User: A phenylalanine on one of the target's strands stands out at this site, since both my nanobody's N-terminus and its CDR3 loop lean on it. The target is an antibiotic biosynthesis monooxygenase from Cyanobacteriota.

Target: MTILTVIARIQAKPGMEKQMQQDLLDIVKPTRSEAGCITFDLLTDTNNPTIFMLYENWESQAALDAHFEQPYVKRVLAAYEVTLAEPIVANFLRKIEP

Starting nanobody: QVQLQESGGGLVQPGGSLRLSCAASGSISNIKSMGWYRQDPGKGRELVALIDSDGKTNYAGSVKGRFTISRDNAKNTVYLEMSSLKPEDTAVYYCNAVQDYNRLIQFQFWGQGTQVTVSS

Modelled complex:
Amino acid sequence: MTILTVIARIQAKPGMEKQMQQDLLDIVKPTRSEAGCITFDLLTDTNNPTIFMLYENWESQAALDAHFEQPYVKRVLAAYEVTLAEPIVANFLRKIEP
Amino acid sequence: QVQLQESGGGLVQPGGSLRLSCAASGSISNIKSMGWYRQDPGKGRELVALIDSDGKTNYAGSVKGRFTISRDNAKNTVYLEMSSLKPEDTAVYYCNAVQDYNRLIQFQFWGQGTQVTVSS
């Protein structure tokens, strides 16, 4: 089993920070309950309140793809029309073990 | 996912030339751009050259006029032609690809890097 690790950087428009935080918080618990979700953590930058990060681990690409089909995820994606400053940049990562 | 395989690095004398290649494979639809970054030990990666899906190119000022990026769409491969190499061009060169997942989310992919050493 190859774990799929994702880090996504999400920048809110100035003034939309609280709305973005709530939108992202609302998907944390449902996402953690999805089949194939191992980790789904929401982080904020300590110096720049417009920057949020998602740290994610998934069992497979199929699990990640299914995540984006969830109605609560689609609602957040639609909300980005008013909250998101720029396209979300995400990276696939591999954990380096000692 | 997109897998990137770099090749063409090596040791070269100042003033010399090298050609780097980066072949993309896997789920390669919707690649918005590909390019090259380089990294000195202990520093972050810096942009060297990019080419987008329309063929538009961008270069770092330090390499403009000496390096040329090009793309072979049939092979899903980008090339970096490096000429007039200087010791300060010594670095690990990483291939980068940006793929649109949807209109709001982009994934970045990186190769494992290839060493370029310009020894005086």

How do they meet?

Advisor: That phenylalanine is F92, numbering each chain sequentially, with no antibody scheme. CDR3 pairs backbone to backbone with the same target strand at I88 and A90, and also reaches helical residues from D65 to E81. All structures and outcomes here are computed predictions, untested by experiment. Each candidate is compared with the reference, the best design so far.

User: In CDR3, Y101 hydrogen-bonds to the target's D65 and rests on F68. What does Y101→F do?

Advisor: It is predicted to destabilize the complex. No reliable pose emerges, but phenylalanine lacks the hydroxyl, so losing the bond to D65 is a likely cause.

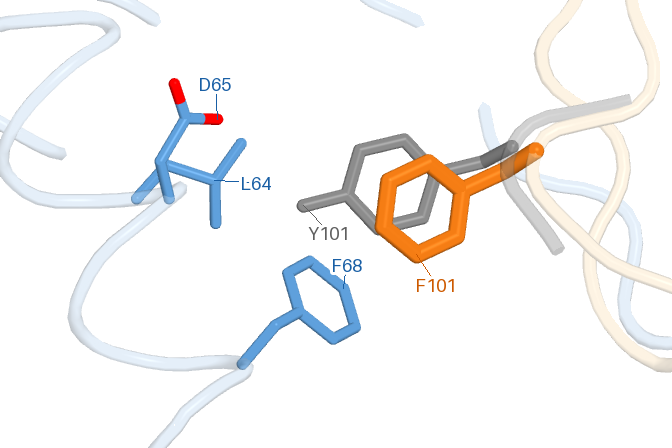
Y101→F near target L64, D65 and F68, with the old side chain gray, the new one orange and target residues blue. In every panel, a dashed line is a polar contact in that particular model; the text goes by what most predictions agree on, which may be fewer bonds.

User: And Q106→S, where the CDR3 backbone pairs with the target's I88 and A90?

Advisor: This substitution is predicted to stabilize the complex, and the candidate becomes the reference. Serine keeps the same backbone bonds, so the contacts don't explain the gain. A small side chain may simply fit more easily beside the strand.

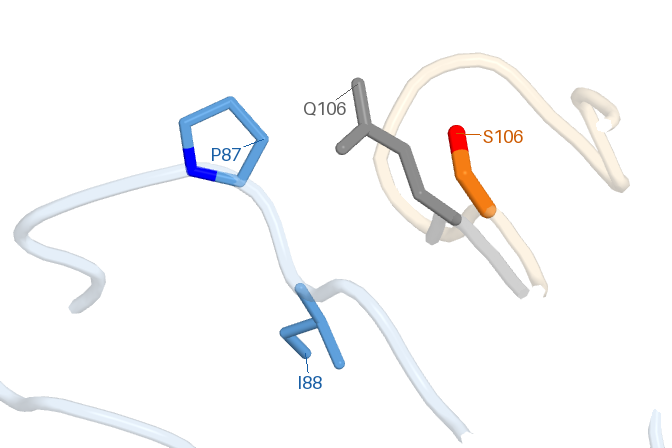
Q106→S beside target P87 and I88.

User: The binder's F109 lies against the target's F92. What about F109→M?

Advisor: Strong destabilization is predicted, with no dependable pose. Flexible methionine may be a poor replacement for a flat ring against another aromatic residue.

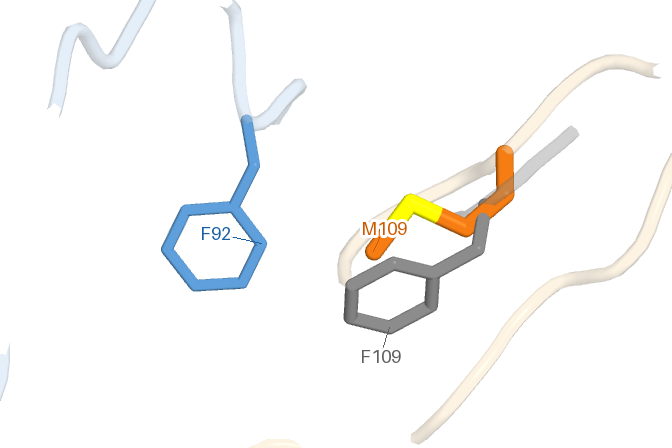
F109→M beside target F92.

User: Suppose S33→T, F107→W and Q108→N come together. S33 in CDR1 has no steady contact, F107 touches the target's V6, A90, N91 and F92, and Q108 lies on V89 and N91, bonding to N91 and the A90 backbone.

Advisor: Together they are predicted to destabilize the complex greatly, leaving its arrangement uncertain. Tryptophan may be too bulky or asparagine too short, but the effects can't be separated.

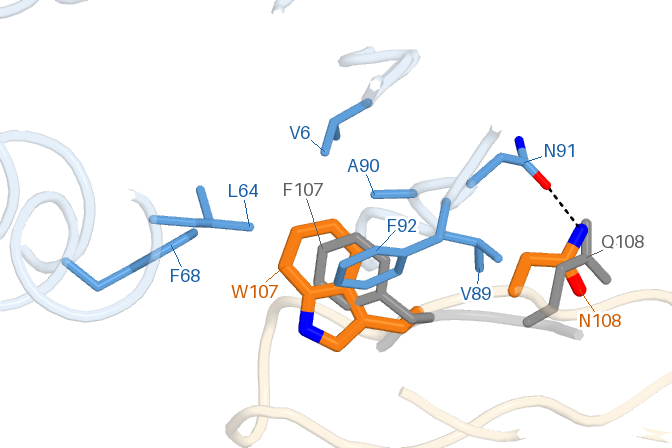
F107→W and Q108→N among target V6, V89, A90, N91 and F92.

User: What if F107→R alone replaces the ring lying on the target's V6 and A90 to F92?

Advisor: The prediction is a much less stable complex, without a trustworthy pose. This largely nonpolar patch probably offers little to compensate for burying a charge.

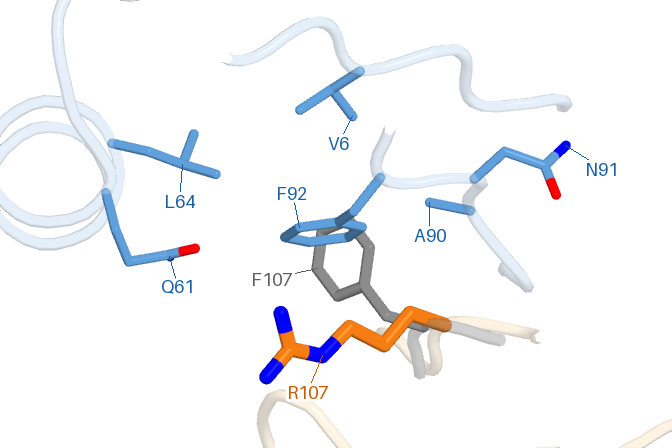
F107→R near target V6, A90, N91 and F92.

User: How about N102→R, I105→V and F107→Y? N102 grazes the target's F68 and L77, I105 sits on F68 and I88, and F107 covers V6 and A90 to F92.

Advisor: Predicted stability is about unchanged, so the reference stays. R102 meets the target's F68 and forms a salt bridge with E69, while V105 loses I88 and Y107 loses N91. The binder's L104 also trades L77 for L84 and P87. Gains and losses may cancel.

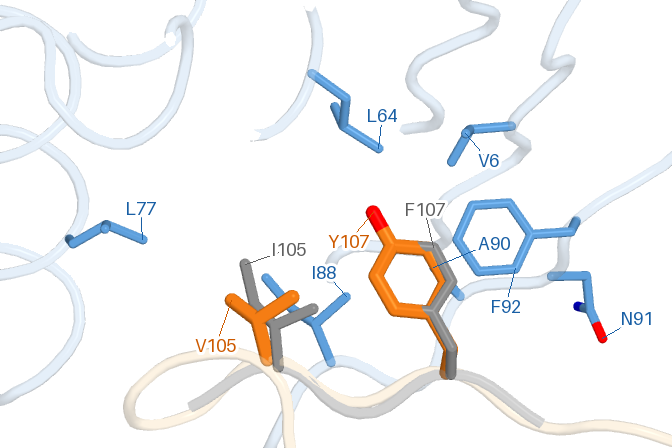
F107→Y and I105→V among target V6, I88, A90, N91 and F92.

User: L104 in CDR3 touches the target's L77 and Y80, and its backbone bonds to I88. What follows from L104→F?

Advisor: Phenylalanine is predicted to stabilize the complex and is carried forward. It keeps those contacts and adds the target's E81 and L84, suggesting that the larger ring better fills the space beside the helix.

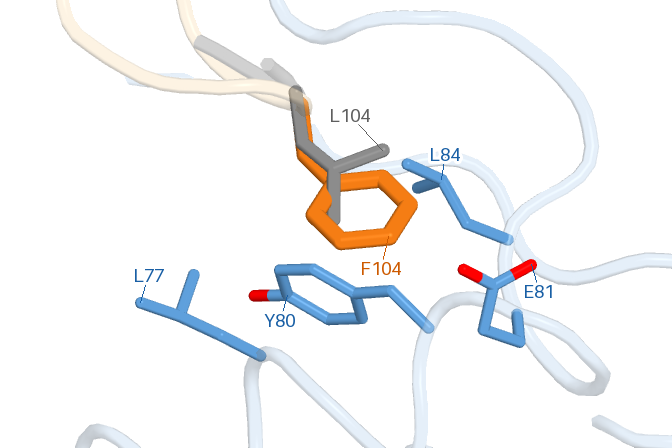
L104→F against target L77, Y80, E81 and L84.

User: Now take Y101→R, F104→L and S106→Q. These affect the contact with the target's D65 and F68, the ring beside Y80, and the position paired with I88 and A90.

Advisor: This candidate is predicted to destabilize the complex severely, and no clear pose results. It undoes both earlier favorable substitutions, so arginine's own share is unknown.

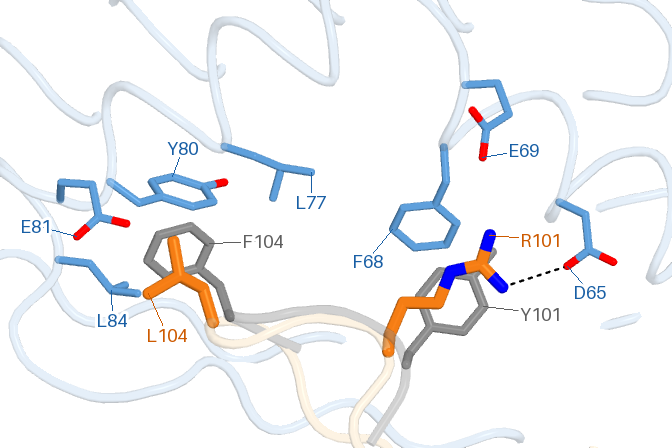
F104→L and Y101→R near target D65, F68, L77 and Y80.

User: The binder's R103 forms a salt bridge with the target's E81. Does R103→K matter?

Advisor: It leaves predicted stability essentially level, and the reference keeps arginine. Lysine makes the same bridge, so either positive side chain seems to serve.

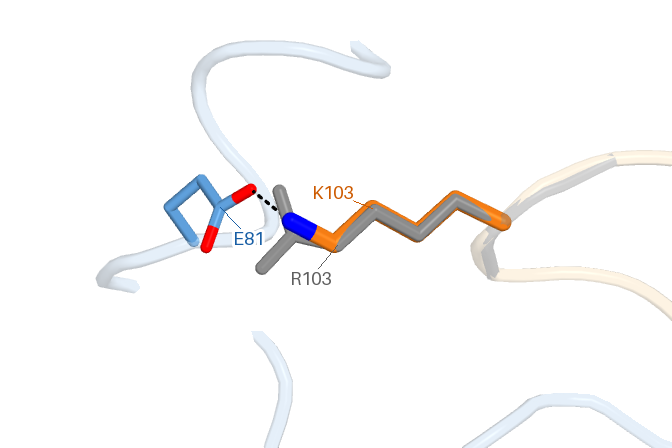
R103→K beside target E81.

User: What does F107→P do at the contact with the target's V6 and A90 to F92?

Advisor: A large destabilization is predicted, with the binder's placement unresolved. Proline removes the aromatic ring and constrains the backbone, which could disturb the strand pairing on either side.

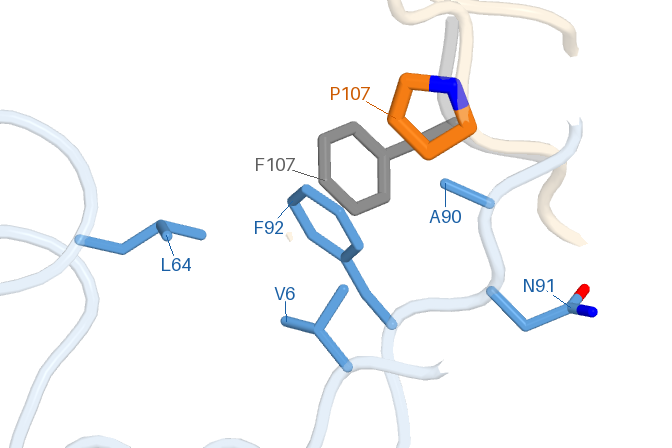
F107→P near target V6, A90, N91 and F92.

User: And F107→Y by itself, on that same patch?

Advisor: Tyrosine is predicted to destabilize the complex. It holds the target's A90 and F92 but loses V6 and N91, while the binder's Q1 picks up the target's L4. The hydroxyl may shift the ring out of a snug nonpolar site, a cost that its companion substitutions perhaps offset earlier.

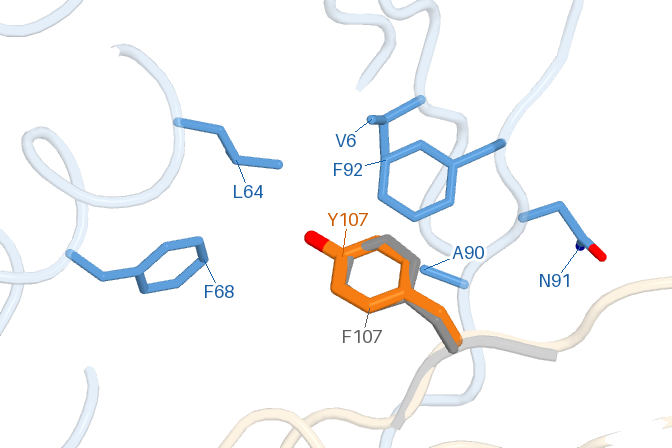
F107→Y near target V6, A90, N91 and F92.

User: S106 bonds through its backbone to the target's I88 and A90. How does S106→L fare?

Advisor: The complex is predicted to lose stability. Leucine keeps the pairing and touches the target's V89, and the binder's Q1 reaches L4, but the binder's Q108 loses its hydrogen bond and packing with N91. Bulk here may unsettle a neighbor, which fits serine's advantage over glutamine.

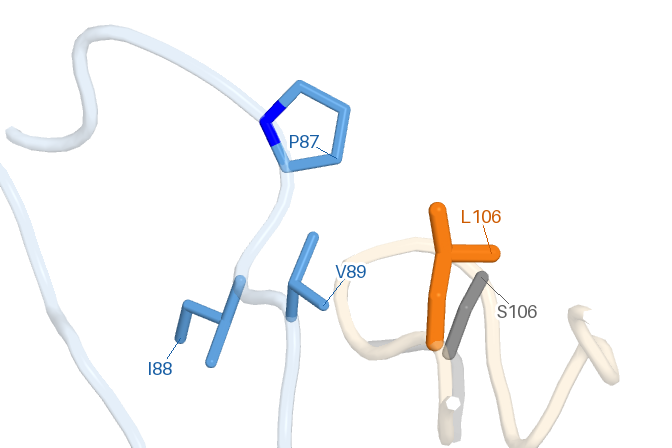
S106→L beside target P87, I88 and V89.

User: Consider Y101→G, N102→G and F104→Y. Y101 engages the target's D65 and F68, N102 brushes F68 and L77, and F104 contacts L77, Y80, E81, L84 and the I88 backbone.

Advisor: The set is predicted to destabilize the complex sharply and gives no credible pose. The glycines remove side chains and may loosen the loop, while the new hydroxyl may fit poorly. None can be singled out.

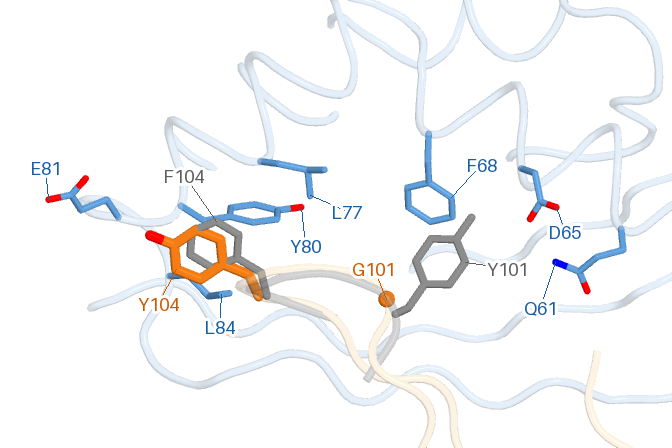
F104→Y and Y101→G near target D65, F68, L77, Y80 and L84.

User: What about V98→I, R103→K and Q108→E in CDR3? V98 has no lasting contact, R103 bridges to the target's E81, and Q108 engages V89, A90 and N91.

Advisor: These are predicted to stabilize the complex, and all three enter the reference. I98 lightly touches the target's V89, and K103 keeps the bridge. E108 retains V89 and the bonds to A90 and N91, though it no longer packs against N91. Lysine alone is neutral, which hints at the other substitutions, but the contacts offer no clear explanation.

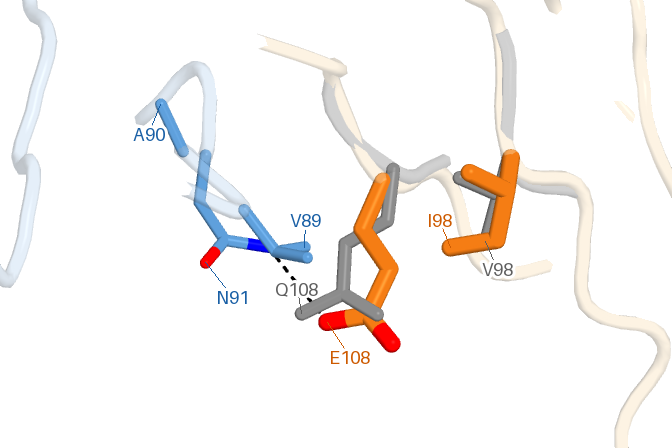
Q108→E and V98→I beside target V89, A90 and N91.

User: N58 in CDR2 makes no persistent target contact. What does N58→E change?

Advisor: Predicted stability hardly moves, and the substitution is not kept. Glutamate finds no steady partner either, which probably explains why.

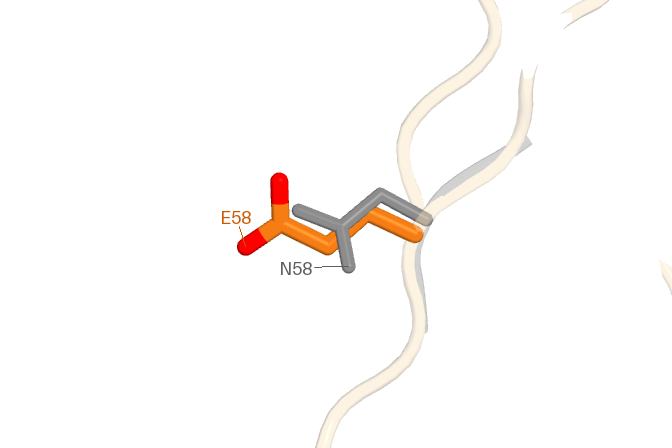
N58→E, with no target residue close enough to draw.

User: And S29→D in CDR1, where serine also lacks a regular contact?

Advisor: The predicted effect is neutral, so the reference stands. Aspartate stays out of the interface, where its charge presumably matters little.

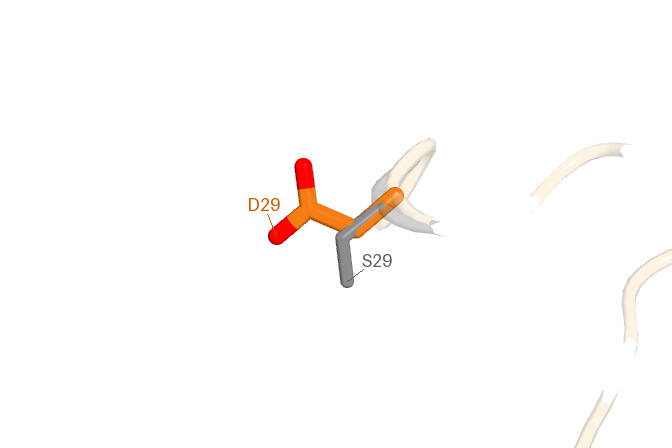
S29→D, with no target residue within drawing range.

User: Suppose Y101→W, S106→N and F107→L are combined. Y101 meets the target's D65 and F68, S106 pairs with I88 and A90, and F107 covers V6 and A90 to F92.

Advisor: They are predicted to destabilize the complex heavily. N106 preserves the pairing, but W101 keeps F68 without the D65 bond, and L107 loses V6 and N91. Those losses plausibly contribute, although none is isolated here.

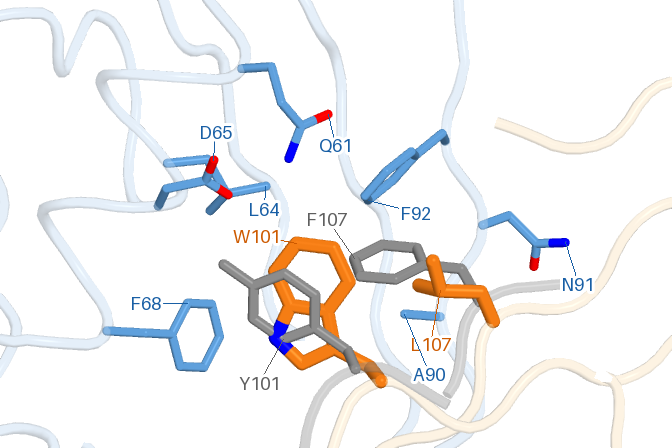
F107→L and Y101→W near target D65, F68, A90 and F92.

User: What happens with I105→R, S106→D and E108→K? I105 rests on the target's F68 and I88, S106 pairs with the strand, and E108 contacts V89, A90 and N91.

Advisor: A far less stable complex is predicted, with no settled pose. A charge replacing isoleucine between nonpolar residues could be costly, as could the other charge changes along the strand.

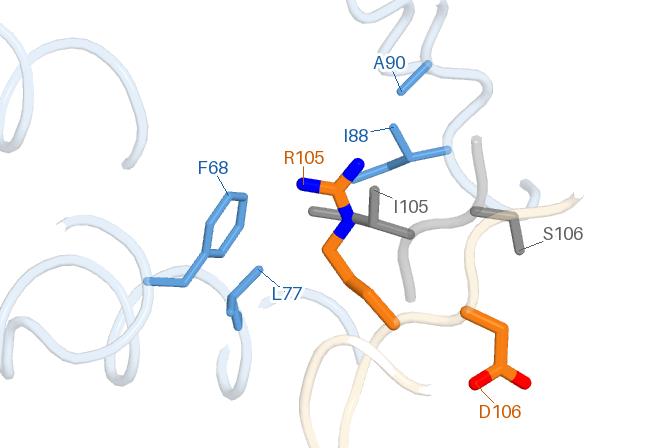
I105→R and S106→D near target F68, L77, I88 and A90.

User: Which design is best overall?

Advisor: It is the reference carrying V98→I, R103→K, L104→F, Q106→S and Q108→E. It is predicted to form a far more stable complex than the starting nanobody, with moderate confidence in the modelled interface.

Final nanobody: QVQLQESGGGLVQPGGSLRLSCAASGSISNIKSMGWYRQDPGKGRELVALIDSDGKTNYAGSVKGRFTISRDNAKNTVYLEMSSLKPEDTAVYYCNAIQDYNKFISFEFWGQGTQVTVSS

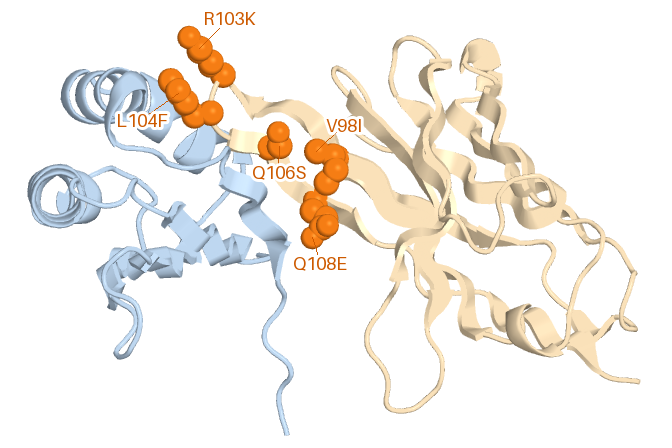
The whole final complex, with the target pale blue, the binder pale orange and side chains that differ from the start as orange spheres.

User: So what does this target want from a binder?

Advisor: The predictions favor a CDR3 whose backbone at 104, 106 and 108 pairs with the target's I88 and A90, flanked by well-fitted nonpolar side chains. They favor phenylalanine at 104 against the target's L77, Y80 and L84, at 107 against V6 and A90 to F92, and at 109 against F92. Isoleucine at 105 spans the target's F68 and I88.

Among the binder's polar positions, they favor tyrosine at 101 for the target's D65 and a small serine at 106, while lysine or arginine at 103 serves for E81. Glutamate at 108 and isoleucine at 98 are supported only as part of a combination.

The predictions argue against removing the hydroxyl at 101, putting leucine at 106, or trading the ring at 109 for methionine. Position 107 looks especially selective, with arginine and proline very costly and even tyrosine unfavorable. Adding acidic residues away from the interface, at binder positions 29 and 58, brings no predicted benefit.